Editing a minibinder against a hemerythrin-like protein

The target is a hemerythrin-like domain-containing protein from Betaproteobacteria.

Target sequence: MADPLGSDRQRYKPDRVVRPSDTGRGQMEQTVKFELVEWSPKILVGLPNIDAQHRQLFDLAATFAGDGDQIRVLKSLAMLTEYVKVHLREEEAMMAACHYPGLEDHRQLHSEFRRMLFNLLENAKQMTLDQIADEVKFLINGWFYNHILVADFDYVPSIKAASASVPATPEPRSDG

Starting binder sequence: QFYFFDDDFPVSSEKDREQRKEMSKKFNEFEEALRKAKDYEEYEKTMEKYKDELIDLGKDFLQ

All structures here, and every rise or fall in binding, are computed rather than measured.

Candidate 1 makes the binder edits Arg20→Gln, Met47→Ser and Ile55→Glu. The arginine forms a salt bridge with target Glu82, the methionine touches target Gln70 and Ile71, and the isoleucine rests on target Leu121, Ala124 and Lys125. Computed binding goes down sharply. The binder sits differently, and none of the new residues holds a contact, probably because a charge pair and nonpolar packing disappear together.

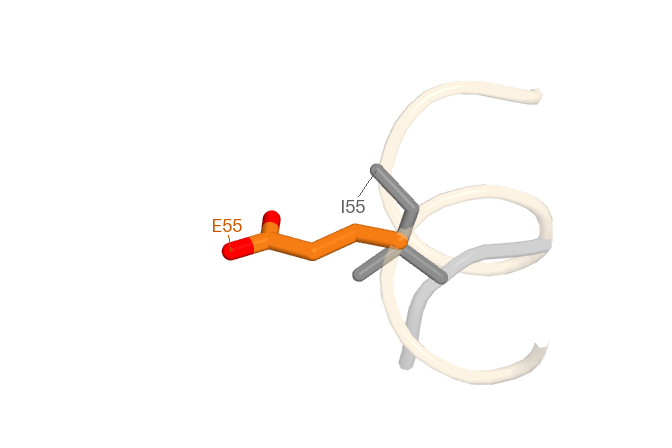
Ile55→Glu, with the old binder laid onto the new pose, the old side chain gray and the new one orange; target residues, blue elsewhere, are too distant to draw. Each close-up shows one of several predicted models, with close polar atoms joined by dashes; the text follows the consensus of the predictions, so the two can differ.

Candidate 2 tries Phe27→Tyr, Phe61→Val and Leu62→Trp on the starting design. Binder Phe27 covers target Leu74, Lys75 and Ala78, Phe61 grazes target Lys85, and Leu62 meets target Leu117 and Phe118. The set is predicted to be very harmful. The valine and tryptophan add contacts, but the tyrosine keeps only target Lys75. Its hydroxyl may suit that largely nonpolar patch poorly.

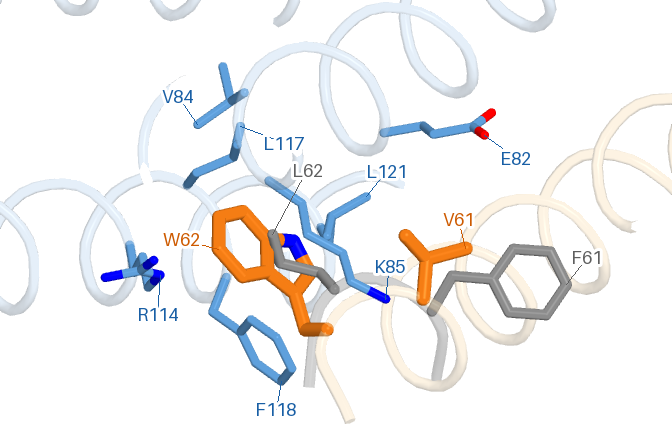
Leu62→Trp and Phe61→Val beside target Glu82, Lys85, Leu117 and Phe118.

Candidate 3 combines Arg20→Asn, Glu31→Ala and Ile55→Tyr, replacing the salt-bridge partners of target Glu82 and Lys75 and the isoleucine against target Leu121. Computed binding falls a long way. In a different pose, the asparagine only brushes target Glu90 and the other new residues find no lasting partner. The lost charge pairs may have helped orient the binder's first helix.

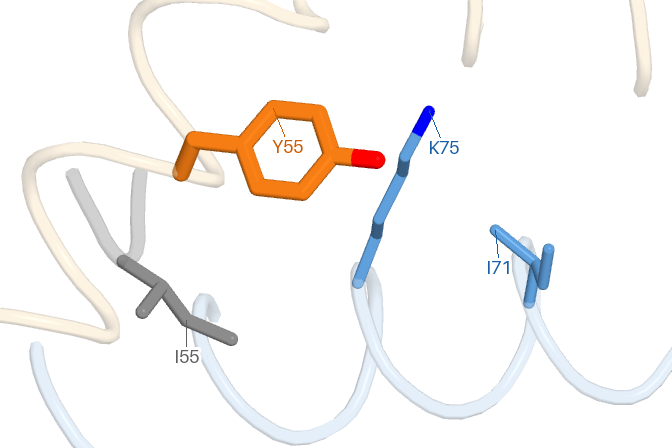
Ile55→Tyr with target Ile71 and Lys75, the old binder laid onto the new pose.

Candidate 4 carries Phe5→Leu, Met47→Ser, Lys59→Tyr and Leu62→Val. The phenylalanine touches target Met79, the methionine target Gln70 and Ile71, and the lysine and leucine share target Phe118. These edits are predicted to be strongly harmful. No reliable bound arrangement emerges, so contacts cannot explain the loss.

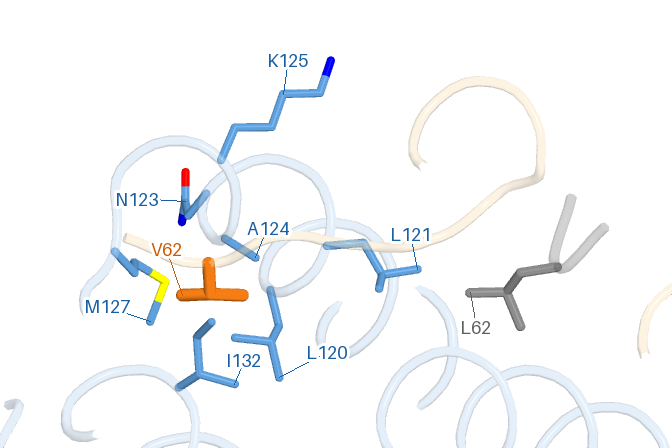
Leu62→Val, laid onto the earlier pose, with target Leu121, Ala124 and Lys125.

Candidate 5 makes Ile55→Leu, Lys59→Leu, Phe61→Val and Leu62→Val along the binder's second helix, where the old residues collectively reach target Lys85, Leu117, Phe118, Leu121 and Lys125. Computed binding goes down steeply. The pose shifts, binder Leu55 only skims the target, and Leu59 and Val62 retain just target Phe118. Side-chain shape and reach seem to matter here as well as hydrophobicity.

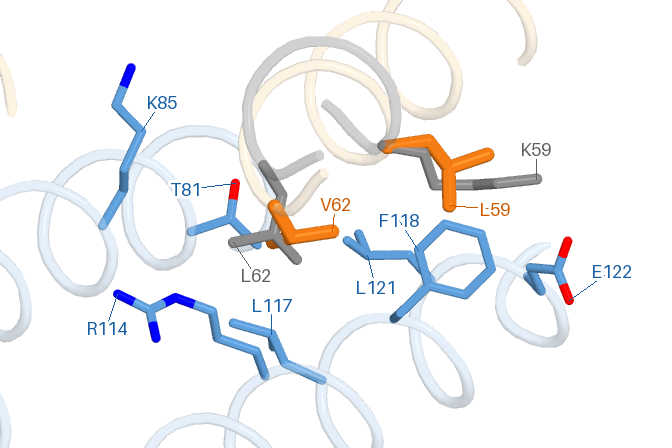
Leu62→Val and Lys59→Leu near target Leu117, Phe118, Leu121 and Glu122.

Candidate 6 tries Phe5→Ser, Ile55→Tyr and Gly58→Leu. The phenylalanine lies on target Met79 and the isoleucine on target Leu121, Ala124 and Lys125, while the glycine scarcely reaches target Thr81 and Leu121. Computed binding goes up, and all three edits enter the best design so far. The serine has no stable contact, but the tyrosine spans target Leu74, Leu77, Ala124 and Lys125, and the leucine meets target Leu77, Ala78 and Leu121. The larger side chains probably bury more of this nonpolar surface. Candidate 3 also has binder Tyr55, so that edit alone does not ensure a gain.

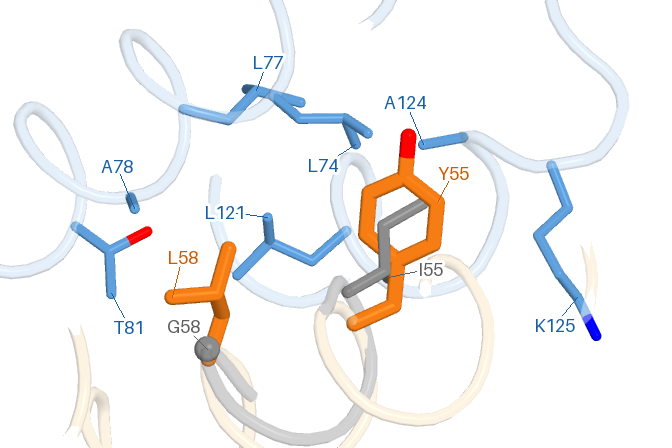
Ile55→Tyr and Gly58→Leu among target Leu74, Leu77, Ala78, Leu121 and Ala124.

Candidate 7 introduces Glu31→Arg, Asp52→Asn, Leu54→Glu and Lys59→Leu. The two old acids pair with target Lys75 and Lys125, the leucine grazes target Leu74, and the lysine lies along target Phe118, Leu121 and Glu122. The combination is predicted to be very harmful. The binder cannot be placed with confidence; removing acids opposite lysines is one plausible cause.

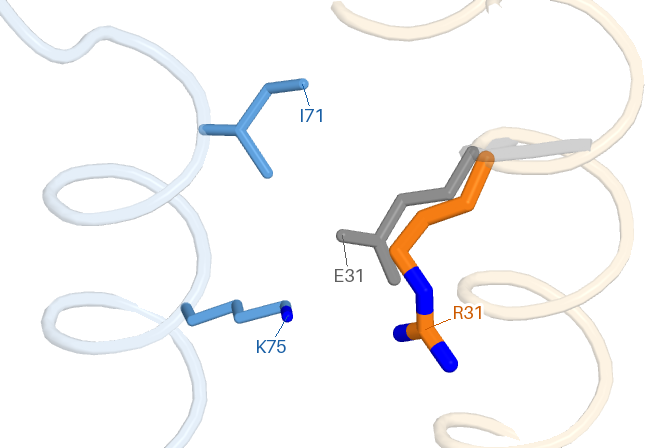
Glu31→Arg, laid onto the earlier pose, beside target Ile71 and Lys75.

Candidate 8 makes Ser12→Phe, Asp16→Glu, Met47→Asn and Phe61→Tyr. The serine brushes target Glu90, the aspartate pairs with target Arg89, the methionine touches target Ile71, and the phenylalanine's backbone hydrogen-bonds to target Lys85. The set is predicted to be helpful, and all four edits are carried into the best design so far. In a shifted pose, binder Phe12 rests on target Glu82 and Val86, Glu16 forms salt bridges with target Lys85 and Arg89, Asn47 touches target Gln70, and Tyr61 adds a hydrogen bond to target Glu82. The longer acid, added ring and new hydroxyl may all contribute, though none is tested alone.

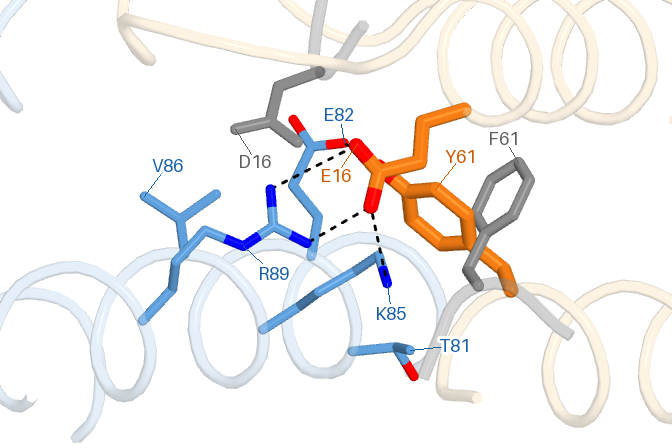
Phe61→Tyr and Asp16→Glu with target Glu82, Lys85 and Arg89.

Candidate 9 carries Lys21→Gln, Phe30→Tyr and Lys51→Phe. Binder Lys21 has no regular partner, Phe30 touches target Ile71, and Lys51 meets target Gln70 and hydrogen-bonds to the backbone of target Lys125. Computed binding goes down. The tyrosine keeps its contact, and the new phenylalanine lies on target Gln70, Leu74 and Lys125. That packing may not repay the lost hydrogen bond.

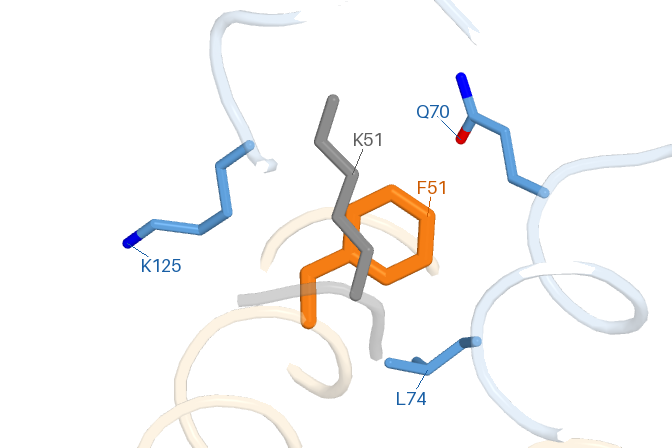
Lys51→Phe beside target Gln70, Leu74 and Lys125.

Candidate 10 tries Glu16→Val, Arg20→Tyr, Phe30→Leu and Glu31→Gln. The phenylalanine touches target Ile71, and the charged residues pair with target Lys85, Arg89, Glu82 and Lys75. There is a large drop in computed binding. No dependable pose remains, possibly because the binder's first helix is stripped of its salt bridges to the target.

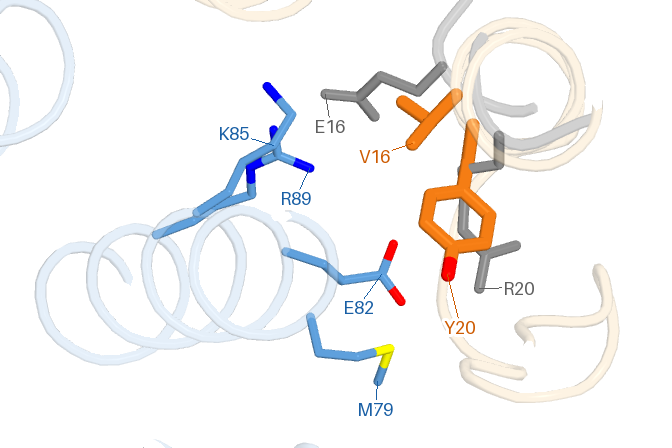
Glu16→Val and Arg20→Tyr, laid onto the earlier pose, with target Glu82, Lys85 and Arg89.

Candidate 11 combines Asp8→Thr, Arg20→Ile, Lys51→Phe and Leu62→Ile. The aspartate has no fixed partner, the arginine pairs with target Glu82, the lysine bonds to target Lys125's backbone, and the leucine touches target Thr81, Leu117 and Phe118. Computed binding goes far down. Binder Ile62 reaches additional residues, but the pose shifts, Ile20 can only lean on target Glu82, and binder Glu16 loses target Lys85. Broader packing apparently cannot replace those charge pairs.

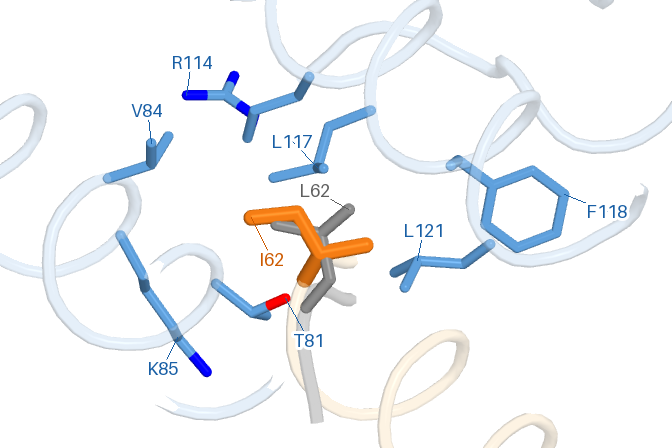
Leu62→Ile among target Thr81, Val84, Arg114, Leu117 and Phe118.

Candidate 12 makes Phe9→Asn, Arg20→Pro and Asp52→Ile. The ring covers target Glu82, Tyr83 and Val86, the arginine pairs with target Glu82, and the aspartate touches target Lys125. The edits are predicted to be severely harmful. The asparagine and proline let go of the target, and the isoleucine hardly reaches it. Proline, lacking a backbone hydrogen-bond donor, may also disturb the first helix.

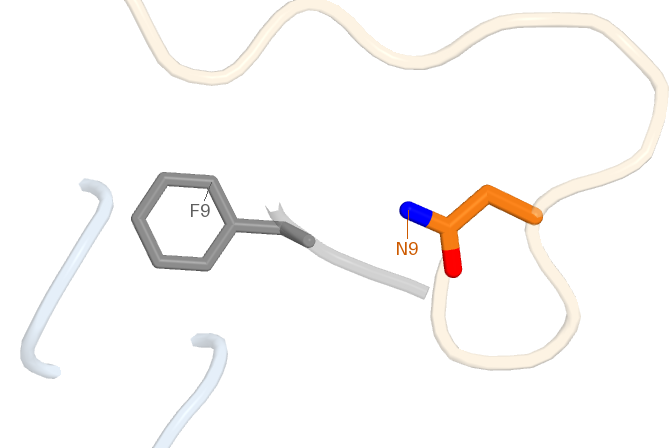
Phe9→Asn, the old binder laid onto the new pose, with no target residue near enough to draw.

Candidate 13 introduces Phe9→Leu, Phe30→Leu, Glu31→Lys and Leu54→His, at positions whose target partners include Tyr83, Ile71, Lys75 and Leu74, respectively. Computed binding drops sharply. Binder Leu30 and His54 keep their contacts, but Leu9 merely skims target Val86 and Glu90, and Lys31 cannot pair with target Lys75. The missing loop ring and the reversed charge are likely causes.

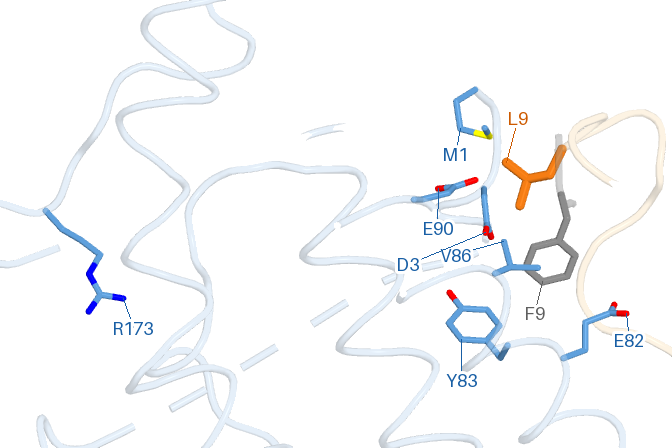
Phe9→Leu near target Glu82, Tyr83, Val86 and Glu90.

Candidate 14 carries Phe2→His, Phe4→Tyr and Glu16→Lys. Binder Phe2 has no consistent contact, Phe4 rests on target Met79 and Glu82, and Glu16 pairs with target Lys85 and Arg89. This is predicted to be very harmful. The tyrosine makes only glancing contacts elsewhere, and the new lysine sits near target Lys85, where like charges probably repel.

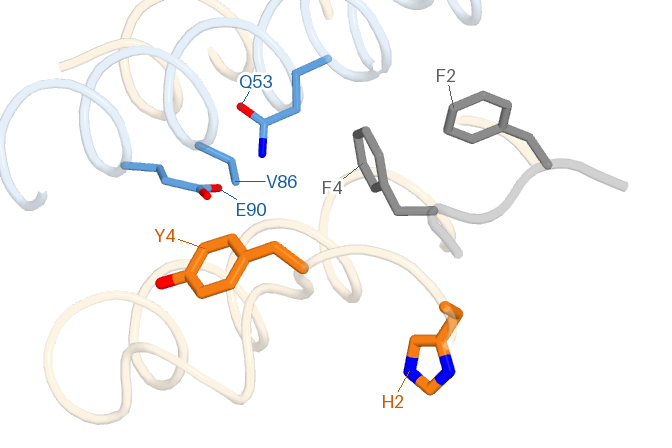
Phe4→Tyr and Phe2→His with target Gln53, Val86 and Glu90, the old binder laid onto the new pose.

Candidate 15 tries Phe30→Leu, Lys51→Met and Tyr55→Ile. The phenylalanine touches target Ile71, the lysine bonds to target Lys125's backbone, and the tyrosine hydrogen-bonds to target Gln70 while covering target Leu74 and Leu77. Computed binding goes down. In the shifted pose, the leucine keeps its contact, the methionine packs without a hydrogen bond, and the isoleucine reaches only target Leu121. This region seems to favor side chains that both pack and hydrogen-bond.

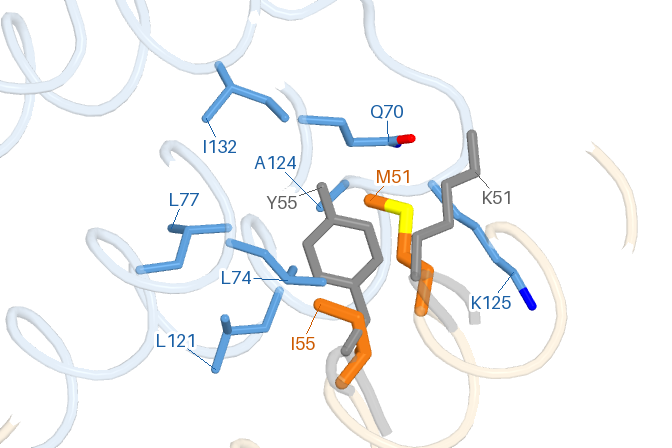
Tyr55→Ile and Lys51→Met with target Gln70, Leu74, Leu121 and Lys125.

Candidate 16 combines Asp8→Ser, Arg20→Tyr, Glu31→Trp and Leu62→Tyr. The aspartate is unengaged, the arginine and glutamate pair with target Glu82 and Lys75, and the leucine meets target Thr81, Leu117 and Phe118. Computed binding falls steeply. The binder's placement is uncertain, so lost charges and excess bulk are only possible explanations.

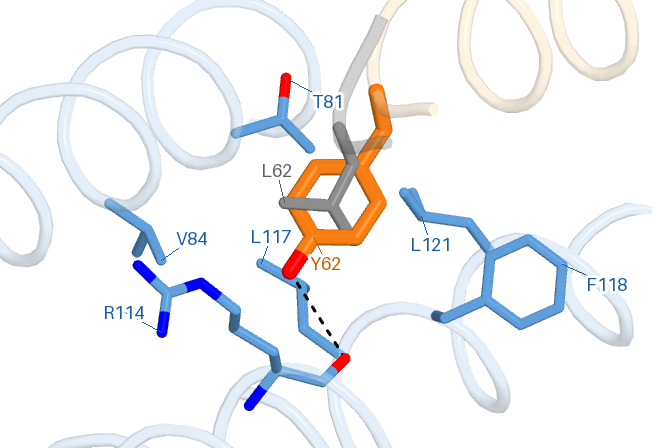
Leu62→Tyr with target Thr81, Leu117 and Phe118.

Candidate 17 makes Pro10→Glu, Lys51→Gln, Leu58→Ile and Tyr61→Asn, whose old target partners include Glu90, Lys125, Leu77 and Glu82, in that order. The set is predicted to be harmful. The isoleucine packs widely and the asparagine hydrogen-bonds to target Thr81 and the Ala78 backbone. However, the pose shifts, the glutamate is unengaged, the glutamine leaves target Lys125, and binder Phe27 loses target Leu74 and Lys75. These losses may outweigh the local gains.

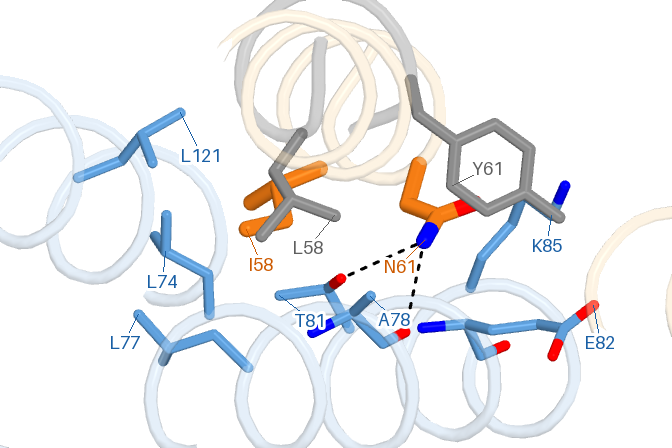
Leu58→Ile and Tyr61→Asn among target Leu77, Ala78, Thr81 and Glu82.

Candidate 18 introduces Phe4→Tyr, Leu34→Asn and Leu62→Glu. Binder Phe4 touches target Met79 and Glu82, Leu34 target Ile71, and Leu62 target Thr81, Leu117 and Phe118. Computed binding goes down greatly. The tyrosine preserves its contacts, the asparagine loses target Ile71, and the glutamate stays against a mostly nonpolar patch, where shielding its charge from water is probably costly.

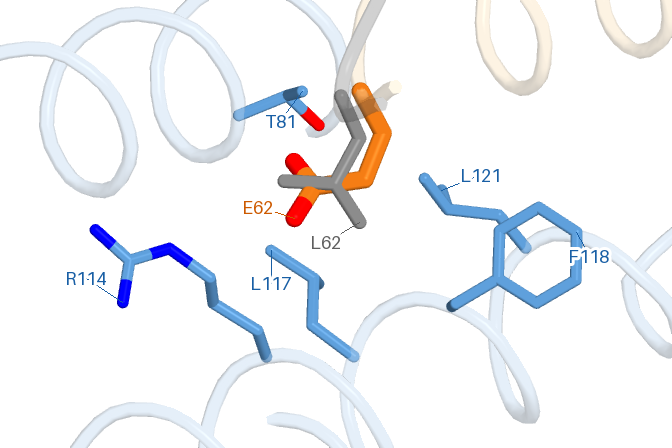
Leu62→Glu beside target Thr81, Leu117, Phe118 and Leu121.

Candidate 19 tries Phe12→Ser, Leu58→Gly and Tyr61→Phe. The phenylalanine lies on target Glu82 and Val86, the leucine on target Leu77, Ala78 and Leu121, and the tyrosine hydrogen-bonds to target Glu82. Restoring these starting residues is predicted to be very harmful. The serine disengages, the glycine makes only faint contact, and binder Phe61 still packs but lacks the hydroxyl bond. This suggests the three replaced residues matter as a group, without showing which matters most.

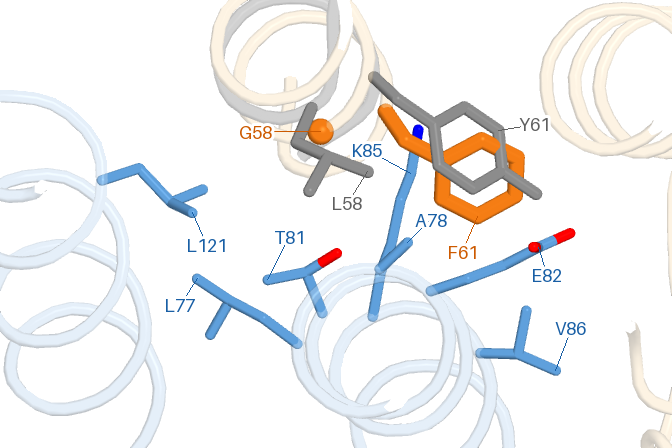
Tyr61→Phe and Leu58→Gly with target Leu77, Ala78, Glu82, Lys85 and Leu121.

The best design overall is candidate 8, with computed binding far above that of the start. It carries Phe5→Ser, Ser12→Phe, Asp16→Glu, Met47→Asn, Ile55→Tyr, Gly58→Leu and Phe61→Tyr.

Final binder sequence: QFYFSDDDFPVFSEKEREQRKEMSKKFNEFEEALRKAKDYEEYEKTNEKYKDELYDLLKDYLQ

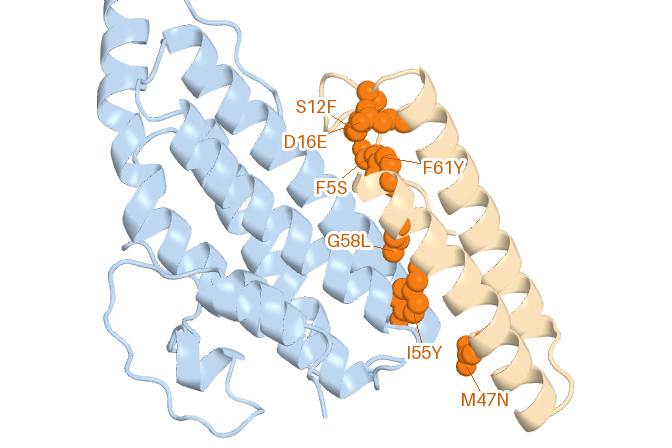
The whole final complex, with the target pale blue, the binder pale orange and side chains that differ from the start as orange spheres.

The predictions favor a binder that covers the target's nonpolar helical surface with well-fitted side chains. Binder Tyr55, Leu58 and Leu62 span target Leu74, Leu77, Ala78, Leu117, Phe118 and Leu121, while binder Phe27, Phe30 and Leu34 gather around target Ile71. In the binder's loop, aromatic rings at positions 4, 9 and 12 cover target Met79, Glu82, Tyr83 and Val86.

Around that core, they favor matched charges and hydrogen bonds: binder Glu16 for target Lys85 and Arg89, binder Arg20 and Tyr61 for target Glu82, binder Glu31 for target Lys75, and binder Lys51 for the backbone of target Lys125. They argue against removing or reversing the charges at binder positions 16, 20 and 31, shrinking the side chains at 9, 55 and 58, or replacing the leucine at 62. Extra contacts at one site are a poor guide when others are lost. Since every candidate combines several edits, each of these single-position preferences remains an inference.